The target is the FZ domain of human Frizzled-9: RGAAPCQAVEIPMCRGIGYNLTRMPNLLGHTSQGEAAAELAEFAPLVQYGCHSHLRFFLCSLYAPMCTDQVSTPIPACRPMCEQARLRCAPIMEQFNFGWPDSLDCARLPTRNDPHALCMEA

The starting nanobody, numbered sequentially along its chain: EVQLLESGGGLVQPGGSLRLSCAASGFTFSDYAMSWVRQAPGKGPEWVSGIFKTGGIKYYADSVKGRFTISRDNSKNTLYLQMNSLRAEDTAVYYCAKTNWDDLDGGFDYRGQGTLVTVSS

Backbone model:
């Protein structure tokens, strides 16, 4: 079967992040943008706090991954971007008695030096 | 008035399992993140696990990862903790707590009476 078609980014938090096309399912397993948007919205207080200037882009790269007709697989953030987000934002989450979520484990993302894996950098 | 009522504790052998429940009332349960906190005798409180409003975002302390599973049923106003492969170190009173995530300046707003878990050979 061919790749799922690209669709316009409709998730409000992800407007204006540098790309306007996405596809489902995302890397977290959501099958619709509505499902992804509901979960992504739970991070809104952290994004508003401003612990890291690229947090919004990082989250959107997982919840609404970039879609192009030239690559059939989702293109995630590179691991260093996740690691910077974790470094800057996990201490804020810990003030509310939360650790860095299991779903955002940076070890799951490609390094930028992998010659066979595409990933996004800010 | 906010009420949180923990249940499901008891005496269990090492390697055993228990499922804790927390019945919530007096607030809109689905609007709040929830947590489990435990306190062993003579120790300070330890955050065990947390879960966001929709149930899709979860956190676990390193000491319980892979053994405990947090979940919630927003239709029943109930928070759960499935505890497997229990160890003596897990002996504690377990509390559920309502977290005021949306304002980022609060800690735990409330906790219930707790339920005692004793893991003993």
């Amino acid at each position: 079967r061919g790749a799922a078609p690209c669709q316009a980014v409709e998730i409000p938090m992800c407007r204006g992040i540098g790309y306007n096309l996405t596809r489902m399912p995302n890397l977290l397993g959501h099958t619709s943008q509505g499902e992804a948007a509901a979960e992504l919205a739970e991070f809104a207080p952290l994004v508003q706090y401003g612990c890291h200037s690229h947090l919004r882009f990082f989250l959107c790269s997982l919840y609404a991954p970039m879609c192009t007709d030239q690559v059939s697989t989702p293109i995630p953030a590179c691991r260093p971007m996740c690691e910077q987000a974790r470094l800057r934002c996990a201490p804020i989450m810990e003030q509310f008695n939360f650790g860095w979520p299991d779903s955002l484990d940076c070890a799951r993302l490609p390094t930028r030096n992998d010659p066979h894996a595409l990933c996004m950098e800010a | 008035e906010v009420q949180l009522l923990e249940s499901g504790g008891g005496l269990v052998q090492p390697g055993g399992s228990l499922r804790l429940s927390c019945a919530a009332s007096g607030f809109t349960f689905s609007d709040y993140a929830m947590s489990w906190v435990r306190q062993a005798p003579g120790k300070g409180p330890e955050w065990v696990s947390g879960i966001f409003k929709t149930g899709g975002i979860k956190y676990y302390a390193d000491s319980v990862k892979g053994r405990f599973t947090i979940s919630r049923d927003n239709s029943k106003n109930t928070l759960y903790l499935q505890m497997n492969s229990l160890r003596a170190e897990d002996t504690a009173v377990y509390y559920c707590a309502k977290t005021n995530w949306d304002d980022l300046d609060g800690g735990f707003d409330y906790r219930g009476q707790g339920t005692l878990v004793t893991v003993s050979s």

Nothing here is measured in a lab; every structure and every effect on binding is a model's prediction.

## Variant 1: T54R/G56Y

Problem: In the binder's CDR2, Thr54 hydrogen-bonds to target Glu42 through backbone and side chain, while Gly56 grazes target Glu39. Is T54R/G56Y predicted to bind more tightly than the starting design?

Solution: No, predicted binding is far weaker, and the model cannot place the binder reliably. Two bulky additions may crowd the loop, but this variant cannot separate their effects.

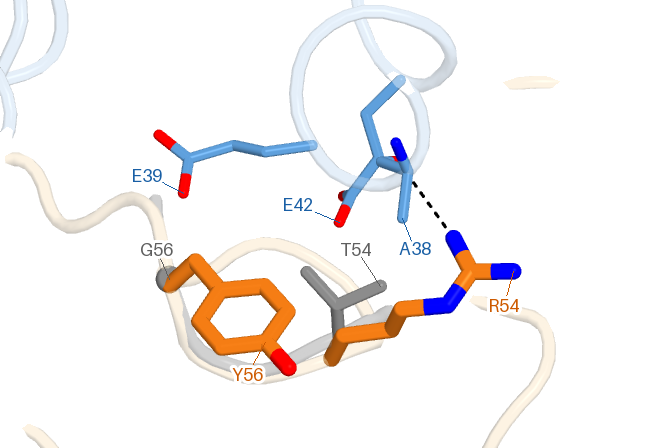
T54R/G56Y, with old side chains in gray, new ones in orange, and target Ala38, Glu39 and Glu42 in blue. Only one of the repeated predictions is pictured each time, with dashes for its possible hydrogen bonds; the discussion ignores those that don't recur across predictions.

## Variant 2: F108P

Problem: Phe108 in CDR3 rests against target Asn97. What does F108P do to the modelled strength of the complex?

Solution: Nothing notable. Proline makes no lasting target contact, but binder Tyr59 now meets Asn97 and hydrogen-bonds to its backbone, perhaps compensating. The mutation is not kept.

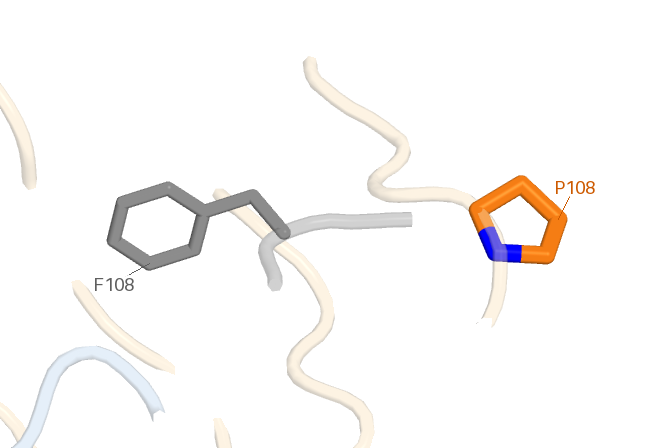
F108P, with the old binder overlaid on the new pose and no target residue near enough to draw.

## Variant 3: G56S

Problem: Binder Gly56 only brushes target Glu39. Does G56S sacrifice predicted binding strength?

Solution: Yes, it does. Serine gains a hydrogen bond to Glu39, but binder Thr54 loses its hydrogen bonds to target Glu42, and binder Ala33 leaves target Phe98. That looks like a poor trade.

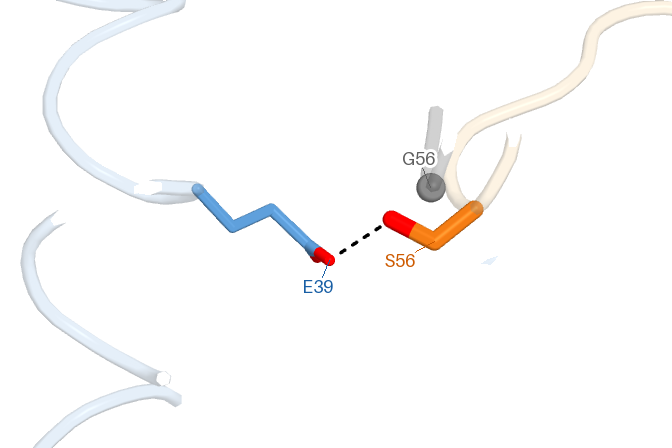
G56S beside target Glu39.

## Variant 4: G50F/T54R

Problem: In CDR2, Gly50 just reaches target Phe98, and Thr54 hydrogen-bonds to target Glu42. In the model, does G50F/T54R tighten or loosen the complex?

Solution: It loosens it greatly, leaving no dependable pose. Both variants carrying T54R fare badly, which casts suspicion on arginine, though it is never tested alone.

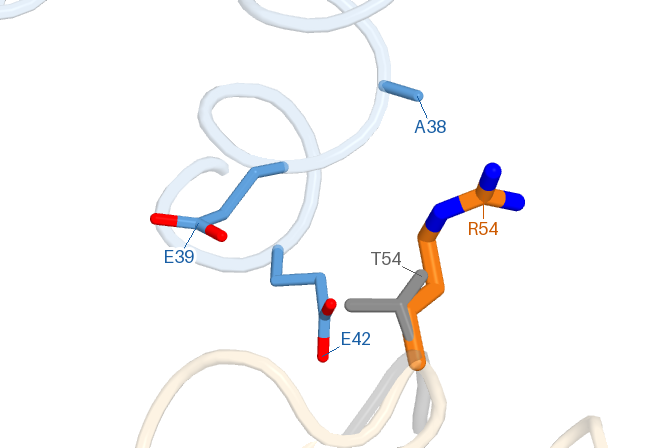
T54R near target Ala38, Glu39 and Glu42.

## Variant 5: F52R

Problem: Phe52 in CDR2 nestles against target Glu42, Phe43 and Phe98. Does F52R weaken or strengthen the predicted association?

Solution: It weakens it sharply, and no convincing binding mode emerges. Although arginine could pair with Glu42, its charge probably suits the neighboring aromatic rings poorly.

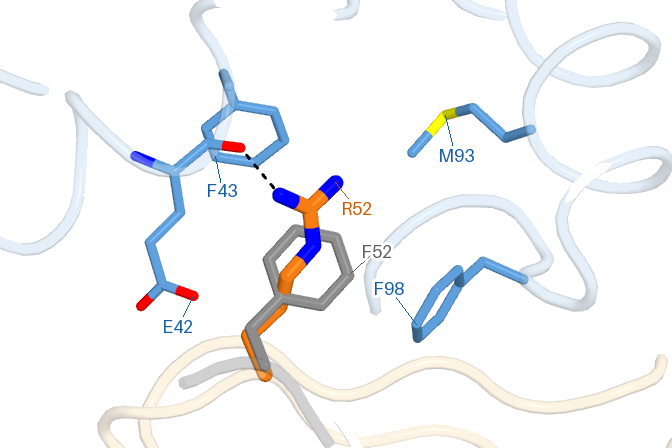
F52R among target Glu42, Phe43, Met93 and Phe98.

## Variant 6: G106I

Problem: Gly106 in CDR3 skims target Phe96. Is G106I expected to bind more tightly than the running best, still the starting design?

Solution: No, predicted binding is essentially unchanged. Isoleucine finds no steady partner. Binder Thr99 and Asn100 gain contacts while Tyr59 and Leu104 lose some, plausibly cancelling out.

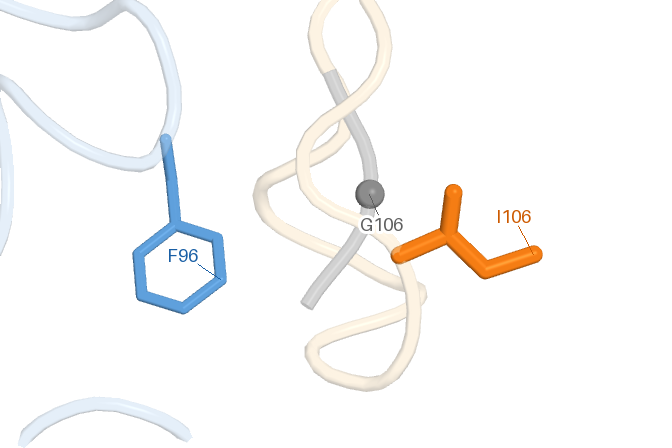
G106I beside target Phe96.

## Variant 7: G56Y

Problem: Binder Gly56 has no side chain to offer nearby target Glu39. What does G56Y alone do to the computed strength of the complex?

Solution: Very little. Tyrosine lies against target Ala38 and Glu39, and its backbone hydrogen-bonds to Glu42, but the binder shifts, exchanging other contacts. Since tyrosine is tolerated alone, variant 1's loss likely reflects T54R or the combination.

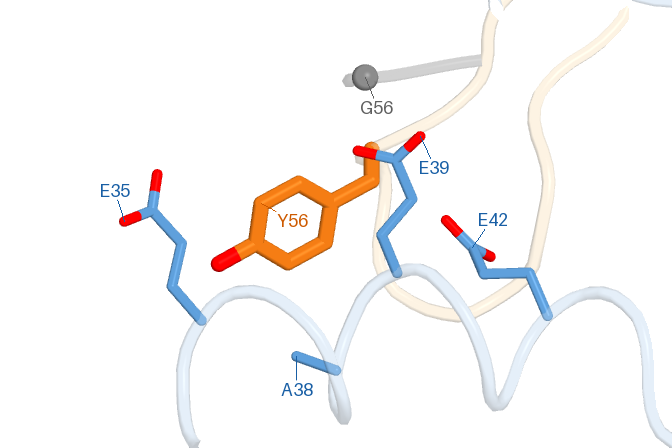
G56Y with target Glu35, Ala38, Glu39 and Glu42.

## Variant 8: Y59Q

Problem: Tyr59 in CDR2 covers Phe98 and Gly99 in a target loop. Does Y59Q give up predicted binding strength?

Solution: Yes. Glutamine keeps those neighbors and adds target Trp100 and Pro101, while binder Lys53 stops packing against target Glu42. A flexible amide's wider reach apparently cannot replace a flat aromatic ring.

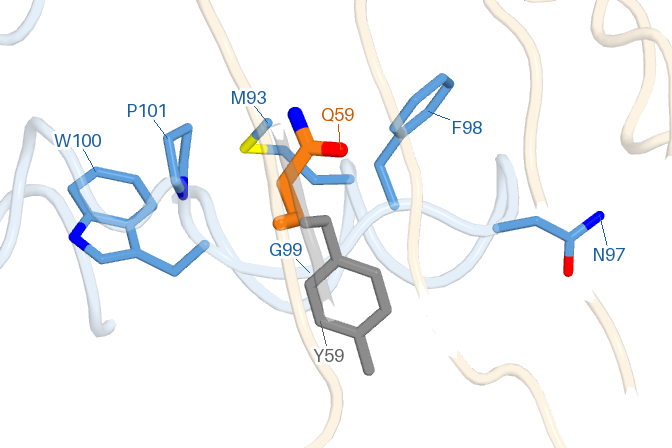
Y59Q along the target loop from Asn97 to Pro101.

## Variant 9: F52M/G56S

Problem: Binder Phe52 contacts target Glu42, Phe43 and Phe98, and binder Gly56 borders target Glu39. Does F52M/G56S tighten or loosen the modelled complex?

Solution: It loosens it severely, and the binder's placement becomes uncertain. G56S alone does less harm, suggesting that losing the ring adds to the damage.

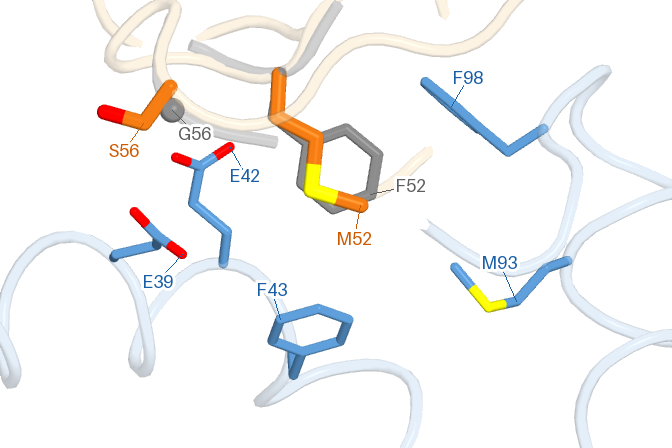
F52M/G56S with target Glu39, Glu42, Phe43 and Phe98.

## Variant 10: T99L

Problem: Thr99 in CDR3 lightly touches target Phe96 and Phe98. Does T99L weaken or strengthen the computed association?

Solution: It strengthens it, and this variant becomes the running best. Leucine only grazes target Asn97 and Phe98, and binder Ala33 loses its contact with Phe98, so the contacts do not explain the gain. A nonpolar side chain may simply suit these aromatic surroundings.

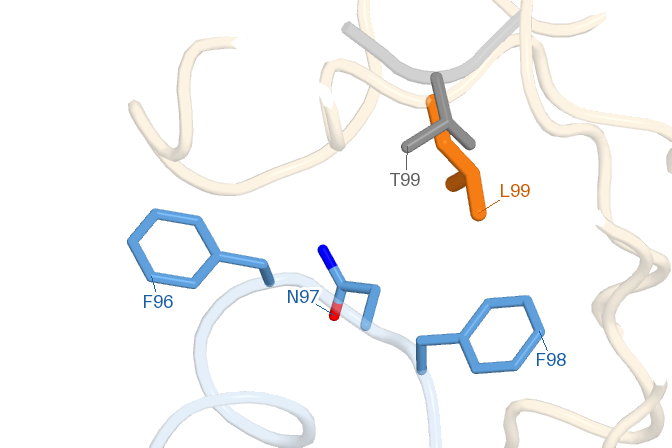
T99L near target Phe96, Asn97 and Phe98.

## Variant 11: F52M/L99D

Problem: Binder Phe52 sits against target Glu42, Phe43 and Phe98, while binder Leu99 brushes target Asn97 and Phe98. Is F52M/L99D predicted to bind more tightly than the running best?

Solution: No, predicted binding is weaker. The binder adopts a different pose, with both new residues against target Pro12. Removing a ring and adding a charge may together spoil the match to the original hydrophobic site.

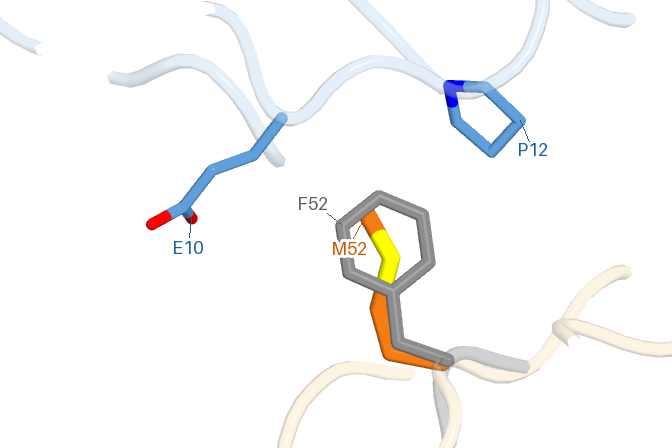
F52M near target Glu10 and Pro12, with the old binder overlaid on the new pose.

## Variant 12: W101I/L104Y

Problem: In CDR3, Trp101 touches target Leu46, Met93 and Phe96 and hydrogen-bonds to the backbone of Glu42. Binder Leu104 meets target Pro45, Tyr49 and Phe96. Does W101I/L104Y sacrifice predicted strength?

Solution: No, predicted strength improves, and both mutations join T99L in the running best. Ile101 contacts target Phe98, and Tyr104 contacts target Phe96. Binder Trp47 gains a hydrogen bond to target Glu94, and binder Ala33 returns to Phe98. Aromatic packing by Tyr104 could help, though this variant isolates neither mutation.

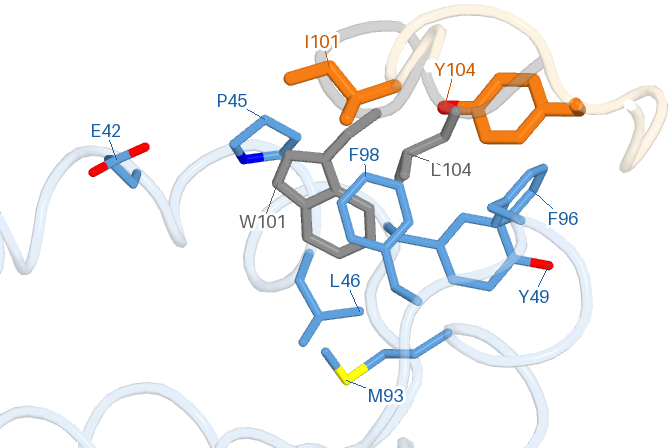
W101I/L104Y with target Pro45, Leu46, Tyr49, Met93, Phe96 and Phe98.

## Variant 13: Y59N

Problem: Binder Tyr59 now hydrogen-bonds to the backbone of target Asn97 while covering Phe98 and Gly99. In the model, does Y59N tighten or loosen the complex?

Solution: It loosens it dramatically, with no trustworthy pose. Asparagine lacks the ring, as glutamine does, and is probably too short to preserve the hydrogen bond.

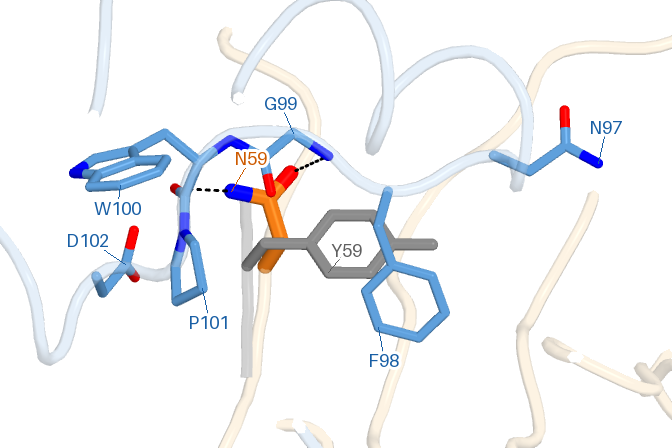
Y59N along the target loop from Asn97 to Asp102.

## Variant 14: I101W

Problem: Binder Ile101 leans on target Phe98. Does the reversion I101W weaken or strengthen the predicted association?

Solution: It strengthens it, and the mutation is kept. Tryptophan spans target Pro45, Leu46, Met93, Phe96 and Phe98, probably filling this hydrophobic patch more completely. Binder Phe52 and Lys53 also regain packing against target Phe43 and Glu42, respectively. Only L104Y now separates this design from variant 10, which points to tyrosine as the source of variant 12's gain.

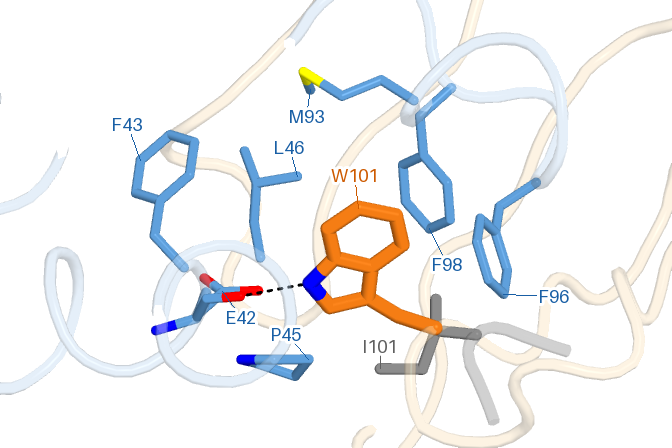
I101W among target Pro45, Leu46, Met93, Phe96 and Phe98.

## What the predictions favor

The overall best is T99L/L104Y, predicted to bind far better than the start, with a confidently modelled interface: EVQLLESGGGLVQPGGSLRLSCAASGFTFSDYAMSWVRQAPGKGPEWVSGIFKTGGIKYYADSVKGRFTISRDNSKNTLYLQMNSLRAEDTAVYYCAKLNWDDYDGGFDYRGQGTLVTVSS

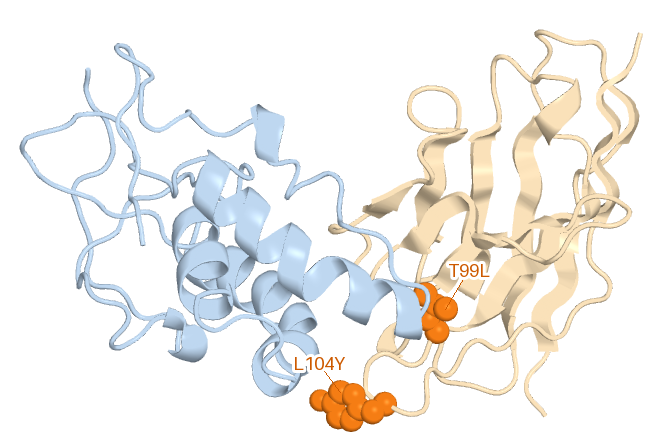
The final complex, with the target pale blue, the binder pale orange and the T99L/L104Y side chains as orange spheres.

The predictions favor a binder that surrounds the target's hydrophobic patch, around Phe43, Met93, Phe96 and Phe98, with aromatic rings. Binder Phe52, Tyr59 and Trp101 appear to carry this interface, helped by tyrosine at 104 and nonpolar leucine at 99. At the polar rim, the best design hydrogen-bonds to target Glu42 through Thr54 and the Lys53 backbone, and to target Glu94 through framework Trp47.

Binder positions 106 and 108 tolerate the mutations tried without benefit, while 56 accepts tyrosine but suffers with serine. The predictions argue against arginine at 52 and amides at 59 and, less directly, against methionine at 52, arginine at 54 and aspartate at 99. They also discourage gaining a peripheral hydrogen bond at the expense of those to target Glu42.